# Nanobody substitutions against a helix-turn-helix regulator

The target is a helix-turn-helix transcriptional regulator from Pseudomonadota.

Target sequence: IEAGIVERVRAALLELIPGGLATAEDVARSLAISKRTLQRRLGEEGASFKAVLADVRERLAWHYLDRSDLPYSQIAFLLGYQDPNSFFRAFSTWTGMTPDAARTRATR

Starting nanobody sequence: QWQLVESGGGLVQAGGSLRLSCTASGFTLINYDSAWYRQTAGNEREWVAFIFYDGIAYYAKSVKGRFTISRDNAKNTVYLQMNSLKPEDTAVYYCATRLPGSLTGGGYDYWGQGTPVTVSS

Structure prediction before any mutation:
């Protein structure tokens, strides 16, 4: 049984995001399909590229915040954000807390 | 109609244990991330624990080692096992769930009504 498109996109993003390659076009190229086919198949599984990217970014954010002393600006960069404030807003949207609160008050 | 219902709260002496349950109806939790929050009067809700749909969990440092979040997909239920309870753990406890990658404000799509926990000294 083959992995569905959501799982394939998630796996690709885990490889691509640290290298700065987080667009639907980058992922489609990695999977050797068109962007249109990628978006269609995601839709068939009830997903969007934006939601899958957000899920992967949050998982990586928690990992970096828990497992490293990296500056927040560097974490933002590793997650493919253009600037730290974009990361701060996204993390707050996902979790209801700031990256600093998560690092200082949370653990695995 | 879907909802989350918390149960298992109550009065317990310091050092005791409680297990909170959060059962979903109208939808299945199998693909949902879940969390527990708590709130004391006059204060904002405080995050306690979070579990991704695949079982990876994170805890507030104030409860790490004492509390465990888990879930049972067959029972459609998320648990918070609370051990070594302290008076400062007294609060109303809320569970919350979301689909992964949700862009809904506040981070969670659904919230329960809460279950009160009182820890006496």

Every structure here is modeled and nothing is measured, so read each effect on binding as a prediction.

## CDR2 and the base of CDR3

Problem: The nanobody's F52, in CDR2, rests against target R59 and W62. Is F52→E a gain-of-affinity substitution?

Solution: No, predicted affinity falls sharply, and the starting sequence remains the working design. No reliable binding arrangement emerges. Glutamate might pair with an arginine, but it probably cannot replace the broad ring that covers these target side chains.

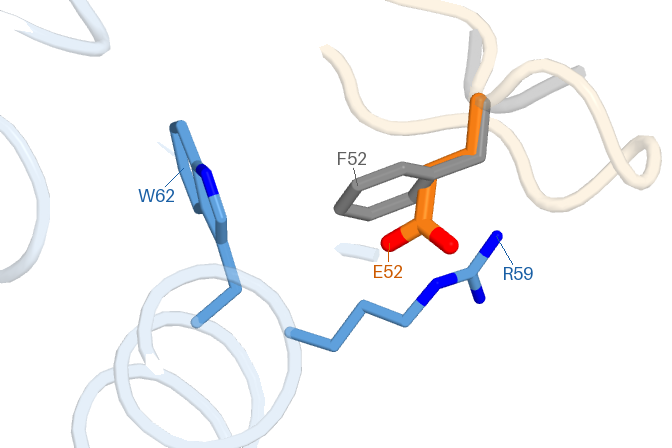
F52→E beside target R59 and W62, with the old side chain gray, the new one orange and target residues blue. Each close-up shows one of several predicted models, with close polar atoms joined by dashes; a bond that most other predictions lack is treated as absent in the text.

Problem: In CDR3, R98 forms a salt bridge with target E58 and a hydrogen bond to the backbone of target W94. What is the net effect of R98→I on binding?

Solution: A large predicted loss, so R98 stays. The design has no dependable placement on the target, plausibly because isoleucine's short hydrocarbon side chain can make neither polar interaction.

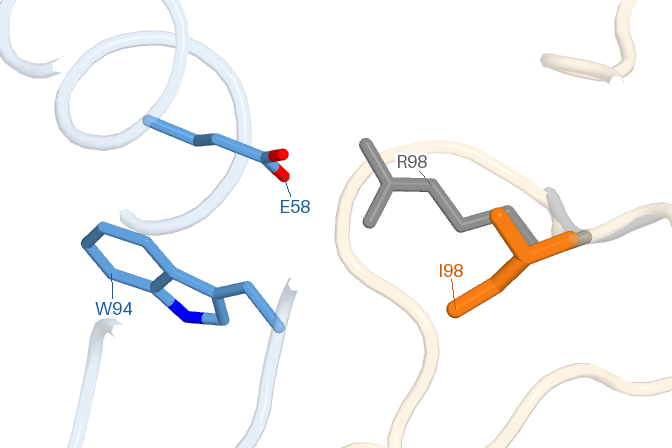
R98→I with target E58 and W94.

Problem: A57 in CDR2 only grazes target R108. Does A57→T compromise recognition of the target?

Solution: Yes, predicted recognition suffers, and alanine is retained. The modeled complex becomes uncertain, a result that so faint an original contact does not explain.

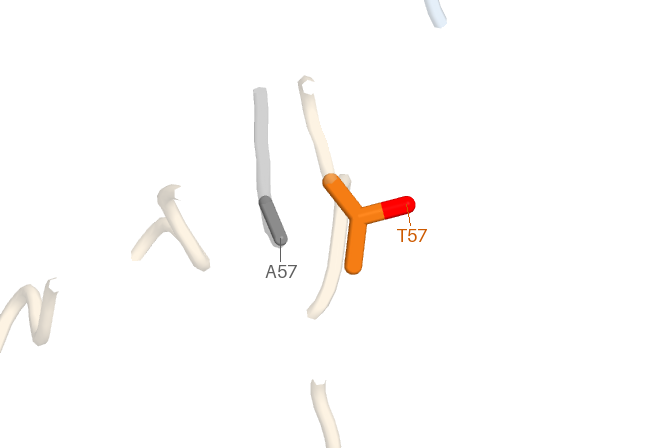
A57→T, with no target residue near enough to be drawn.

Problem: Neighboring I56 in CDR2 lies against target R108. Does I56→L raise affinity?

Solution: No, computed affinity drops, and I56 stays. The design cannot be positioned with confidence. Leucine is the same size as isoleucine but branches farther from the backbone, so shape may matter here.

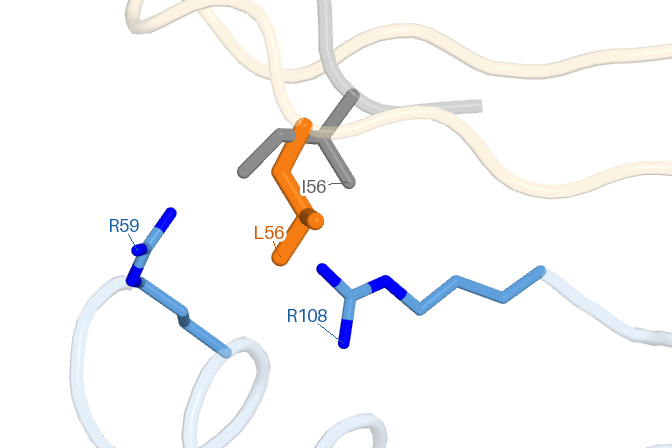
I56→L with target R59 and R108.

Problem: Nanobody R98 links target E58 and the backbone of target W94. What happens to binding when the working design takes R98→F?

Solution: Binding is predicted to weaken greatly, and the substitution is dropped. No convincing complex forms in the model. Phenylalanine offers bulk without charge or a side-chain hydrogen-bond donor, which suggests that filling the space is not enough.

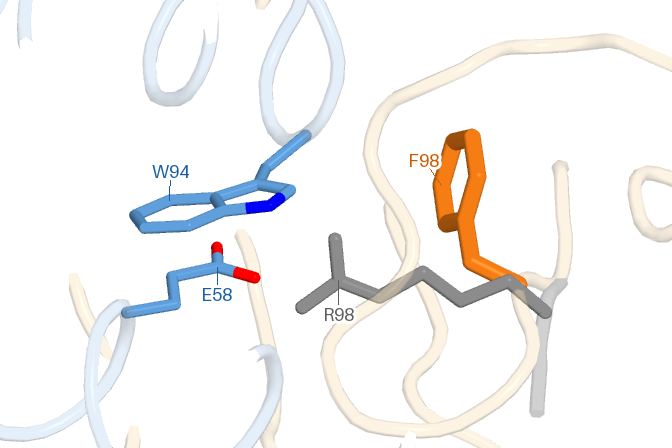
R98→F with target E58 and W94.

## Along the CDR3 loop

Problem: Nanobody G101 makes only glancing contact with target A51, A54 and D55. Does G101→L compromise recognition?

Solution: No, predicted recognition improves, and this becomes the working design. L101 presses against target D55, and the nanobody shifts. Its framework K64 gains a salt bridge with target D66, while its Y58 leaves target R108 and its K61 loses both packing and a hydrogen bond with target T104. The benefit may come from leucine's added contact surface, the repositioning, or both.

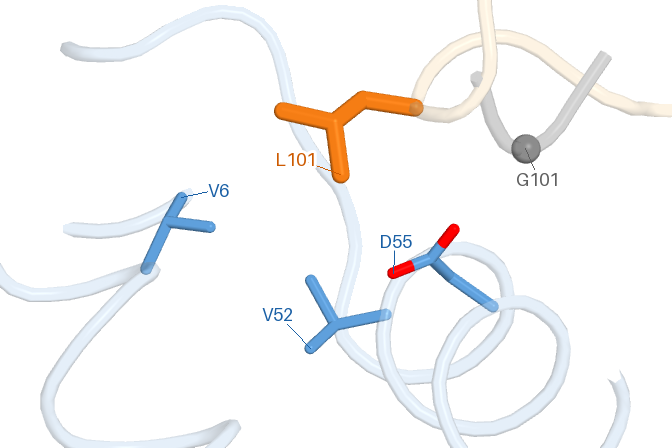
G101→L with target V6, V52 and D55.

Problem: G105 in CDR3 has no consistent contact with the target. Is G105→Y a gain-of-affinity substitution?

Solution: No, expected affinity is much lower, so glycine remains. The binding geometry is unresolved, and no lost contact at this position accounts for that. The loop may need glycine's flexibility or lack room for a ring.

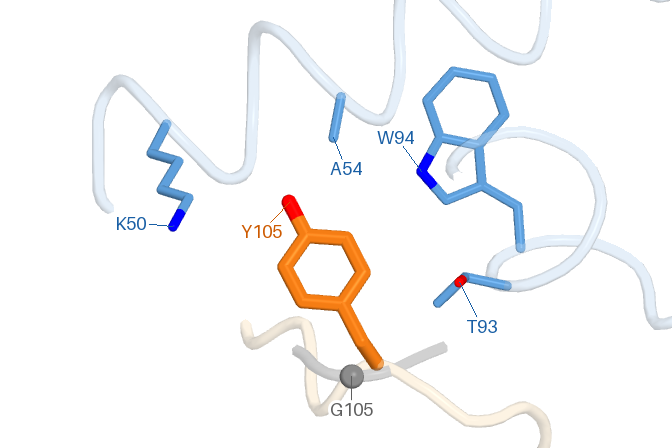
G105→Y with target K50, A54, T93 and W94.

Problem: The working design's L101 sits against target D55. What is the net effect of L101→K?

Solution: A large loss in predicted binding, and leucine is kept. No trustworthy complex emerges, although lysine could in principle pair with the aspartate. The position seems to suit nonpolar packing, perhaps because partly burying a charge costs more than the pairing returns.

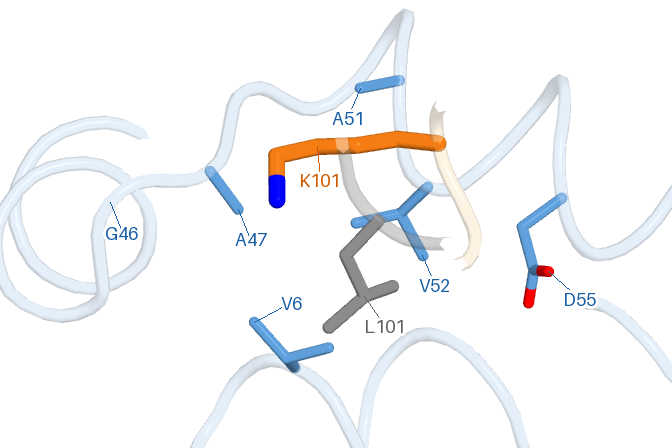
L101→K with target V6, G46, A47, A51, V52 and D55.

Problem: T104 in the nanobody's CDR3 has no lasting partner on the target. Does T104→N compromise recognition?

Solution: No, modeled recognition improves, and N104 joins L101 in the working design. The asparagine brushes target G46, S48 and A51, and nanobody F52 gains packing against target E58. The asparagine's own contacts are so light that a subtle adjustment of the fit may be the better explanation.

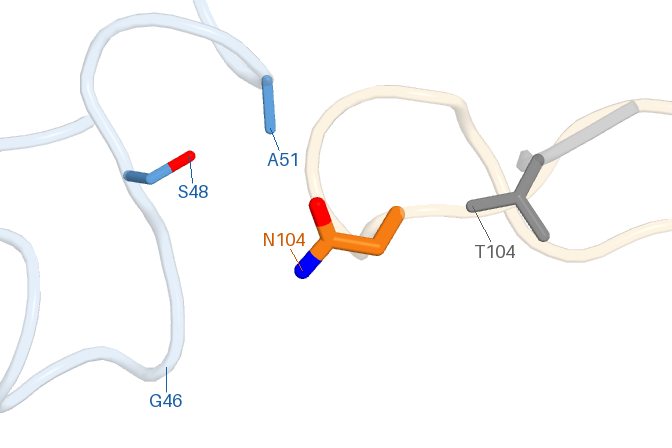
T104→N with target G46, S48 and A51.

Problem: Nanobody S102 nestles against target D55. Does S102→D increase affinity?

Solution: No, predicted affinity decreases, and serine stays. D102 holds no stable contact with the target, although nanobody Y37 gains a hydrogen bond to the backbone of target T95. Repulsion between the new aspartate and target D55 is a likely cause.

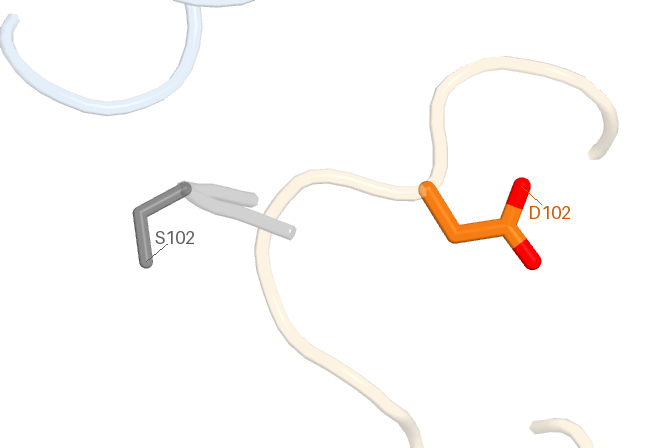
S102→D, with no target residue close enough to appear.

Problem: G107 in CDR3 just skims target T93 and W94. What is the net effect of G107→P on binding?

Solution: A predicted gain, so the working design now carries P107 as well. Proline fits against target T93 and G96. Its ring adds nonpolar surface and may also hold the loop in a shape suited to binding.

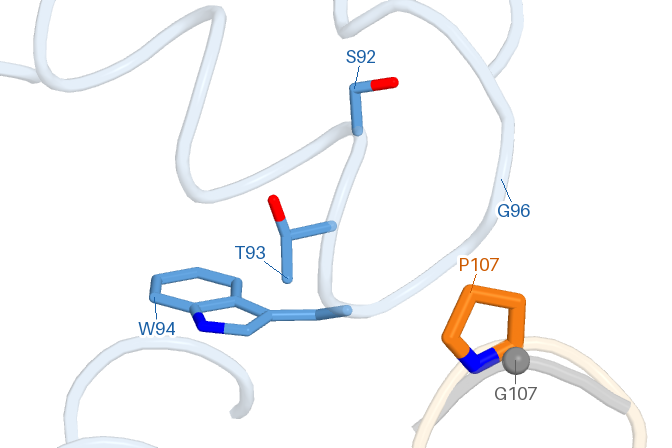
G107→P with target S92, T93, W94 and G96.

## Around target E58, W62 and W94

Problem: Nanobody F52 now lies across target E58, R59 and W62. Does F52→I compromise recognition?

Solution: Yes, predicted recognition is severely impaired, and F52 is retained. The design finds no well-defined placement. Hydrophobicity alone appears insufficient, since branched isoleucine lacks the reach and flat face of the ring.

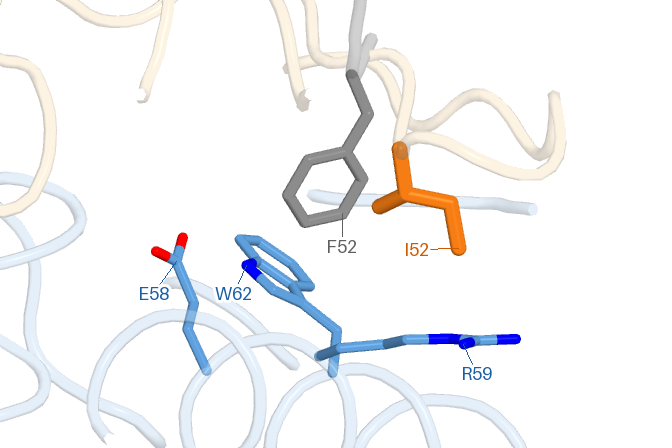
F52→I with target E58, R59 and W62.

Problem: Nanobody R98 still pairs with target E58 and bonds to the backbone of target W94. Is R98→M a gain-of-affinity substitution?

Solution: No, computed affinity drops steeply, so arginine stays. The complex is too uncertain to assign contacts. Methionine is long and flexible too, which points to arginine's charged, hydrogen-bonding tip as the missing feature.

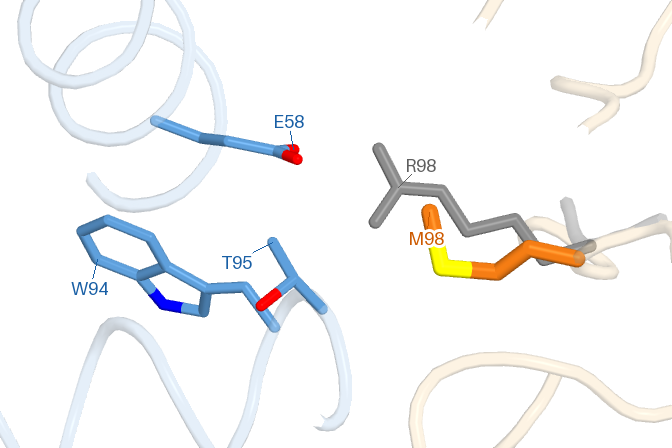
R98→M with target E58, W94 and T95.

Problem: With CDR3 remodeled, nanobody F52 contacts target E58 as well as R59 and W62. What is the net effect of F52→E in this setting?

Solution: A large predicted loss, as in the starting sequence, and the working design is unchanged. No credible binding arrangement appears. Besides removing the ring, glutamate may be repelled by target E58.

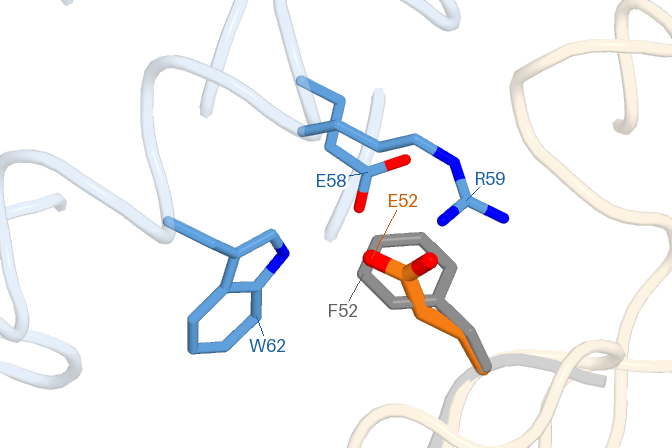
F52→E with target E58, R59 and W62.

Problem: The ring of nanobody F52 covers target E58, R59 and W62. Does adding a hydroxyl through F52→Y compromise recognition?

Solution: Yes, predicted recognition declines, though less than with isoleucine or glutamate, and phenylalanine stays. Y52 still packs against target R59 and W62 and forms a hydrogen bond to target E58. Nanobody Y37 gains a hydrogen bond to the backbone of target T95, but nanobody P107 loses its packing with target T93. Keeping the ring probably limits the damage, while the new bonds may not repay the lost packing and the cost of stripping water from the hydroxyl.

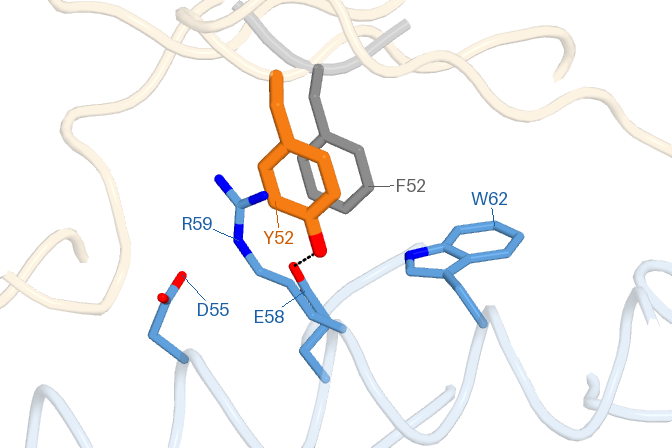
F52→Y with target D55, E58, R59 and W62.

Problem: In the working design, L101 is now tucked against target A54, D55, E58 and W94. Does L101→S improve affinity?

Solution: No, predicted affinity is far lower, and leucine remains. Serine gives up that packing and instead forms a hydrogen bond to the backbone of target G46. Taken with glycine and lysine, this suggests that the position needs both bulk and nonpolar character.

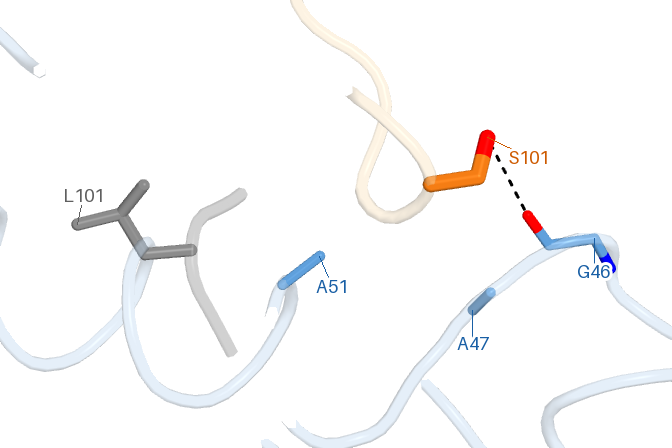
L101→S with target G46, A47 and A51.

Problem: Nanobody R98 holds its salt bridge to target E58 and its hydrogen bond to the backbone of target W94. What does R98→Y do to binding overall?

Solution: Modeled binding weakens greatly, and R98 is kept. The design's position on the target is unclear. Tyrosine can donate a hydrogen bond but cannot form the salt bridge, so arginine's charge and geometry probably matter.

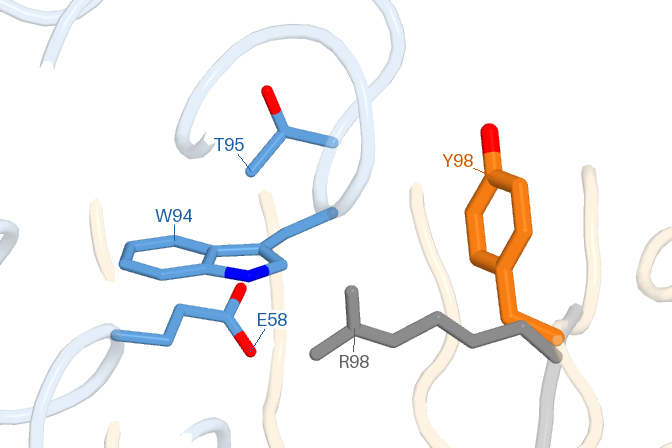
R98→Y with target E58, W94 and T95.

## The whole interface

The best design carries G101→L/T104→N/G107→P. It is predicted to bind far better than the starting nanobody, with moderate confidence in the modeled interface.

Final nanobody sequence: QWQLVESGGGLVQAGGSLRLSCTASGFTLINYDSAWYRQTAGNEREWVAFIFYDGIAYYAKSVKGRFTISRDNAKNTVYLQMNSLKPEDTAVYYCATRLPLSLNGGPYDYWGQGTPVTVSS

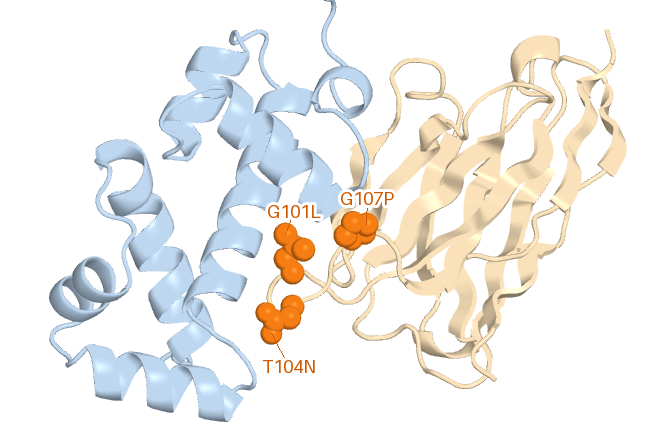
The final complex, with the target pale blue, the nanobody pale orange and the side chains from G101→L/T104→N/G107→P as orange spheres.

The predictions favor a binder anchored by phenylalanine at 52, lying across target E58, R59 and W62, and by arginine at 98, joining target E58 to the backbone of target W94. Along CDR3 they favor nonpolar leucine at 101, small neutral serine at 102, asparagine at 104, glycine at 105 and proline at 107.

Other modeled contacts surround these, though no substitution probes them. Nanobody W47, F50 and Y58 gather around target W62, and nanobody D54 and K64 form salt bridges with target R59 and D66, respectively.

The predictions disfavor losing the ring or adding a hydroxyl at binder position 52, removing the charge at 98, placing a small or charged residue at 101, adding an acid at 102 or putting a bulky ring at 105. Even the modest changes I56→L and A57→T lower predicted binding, so both positions are best left as they are.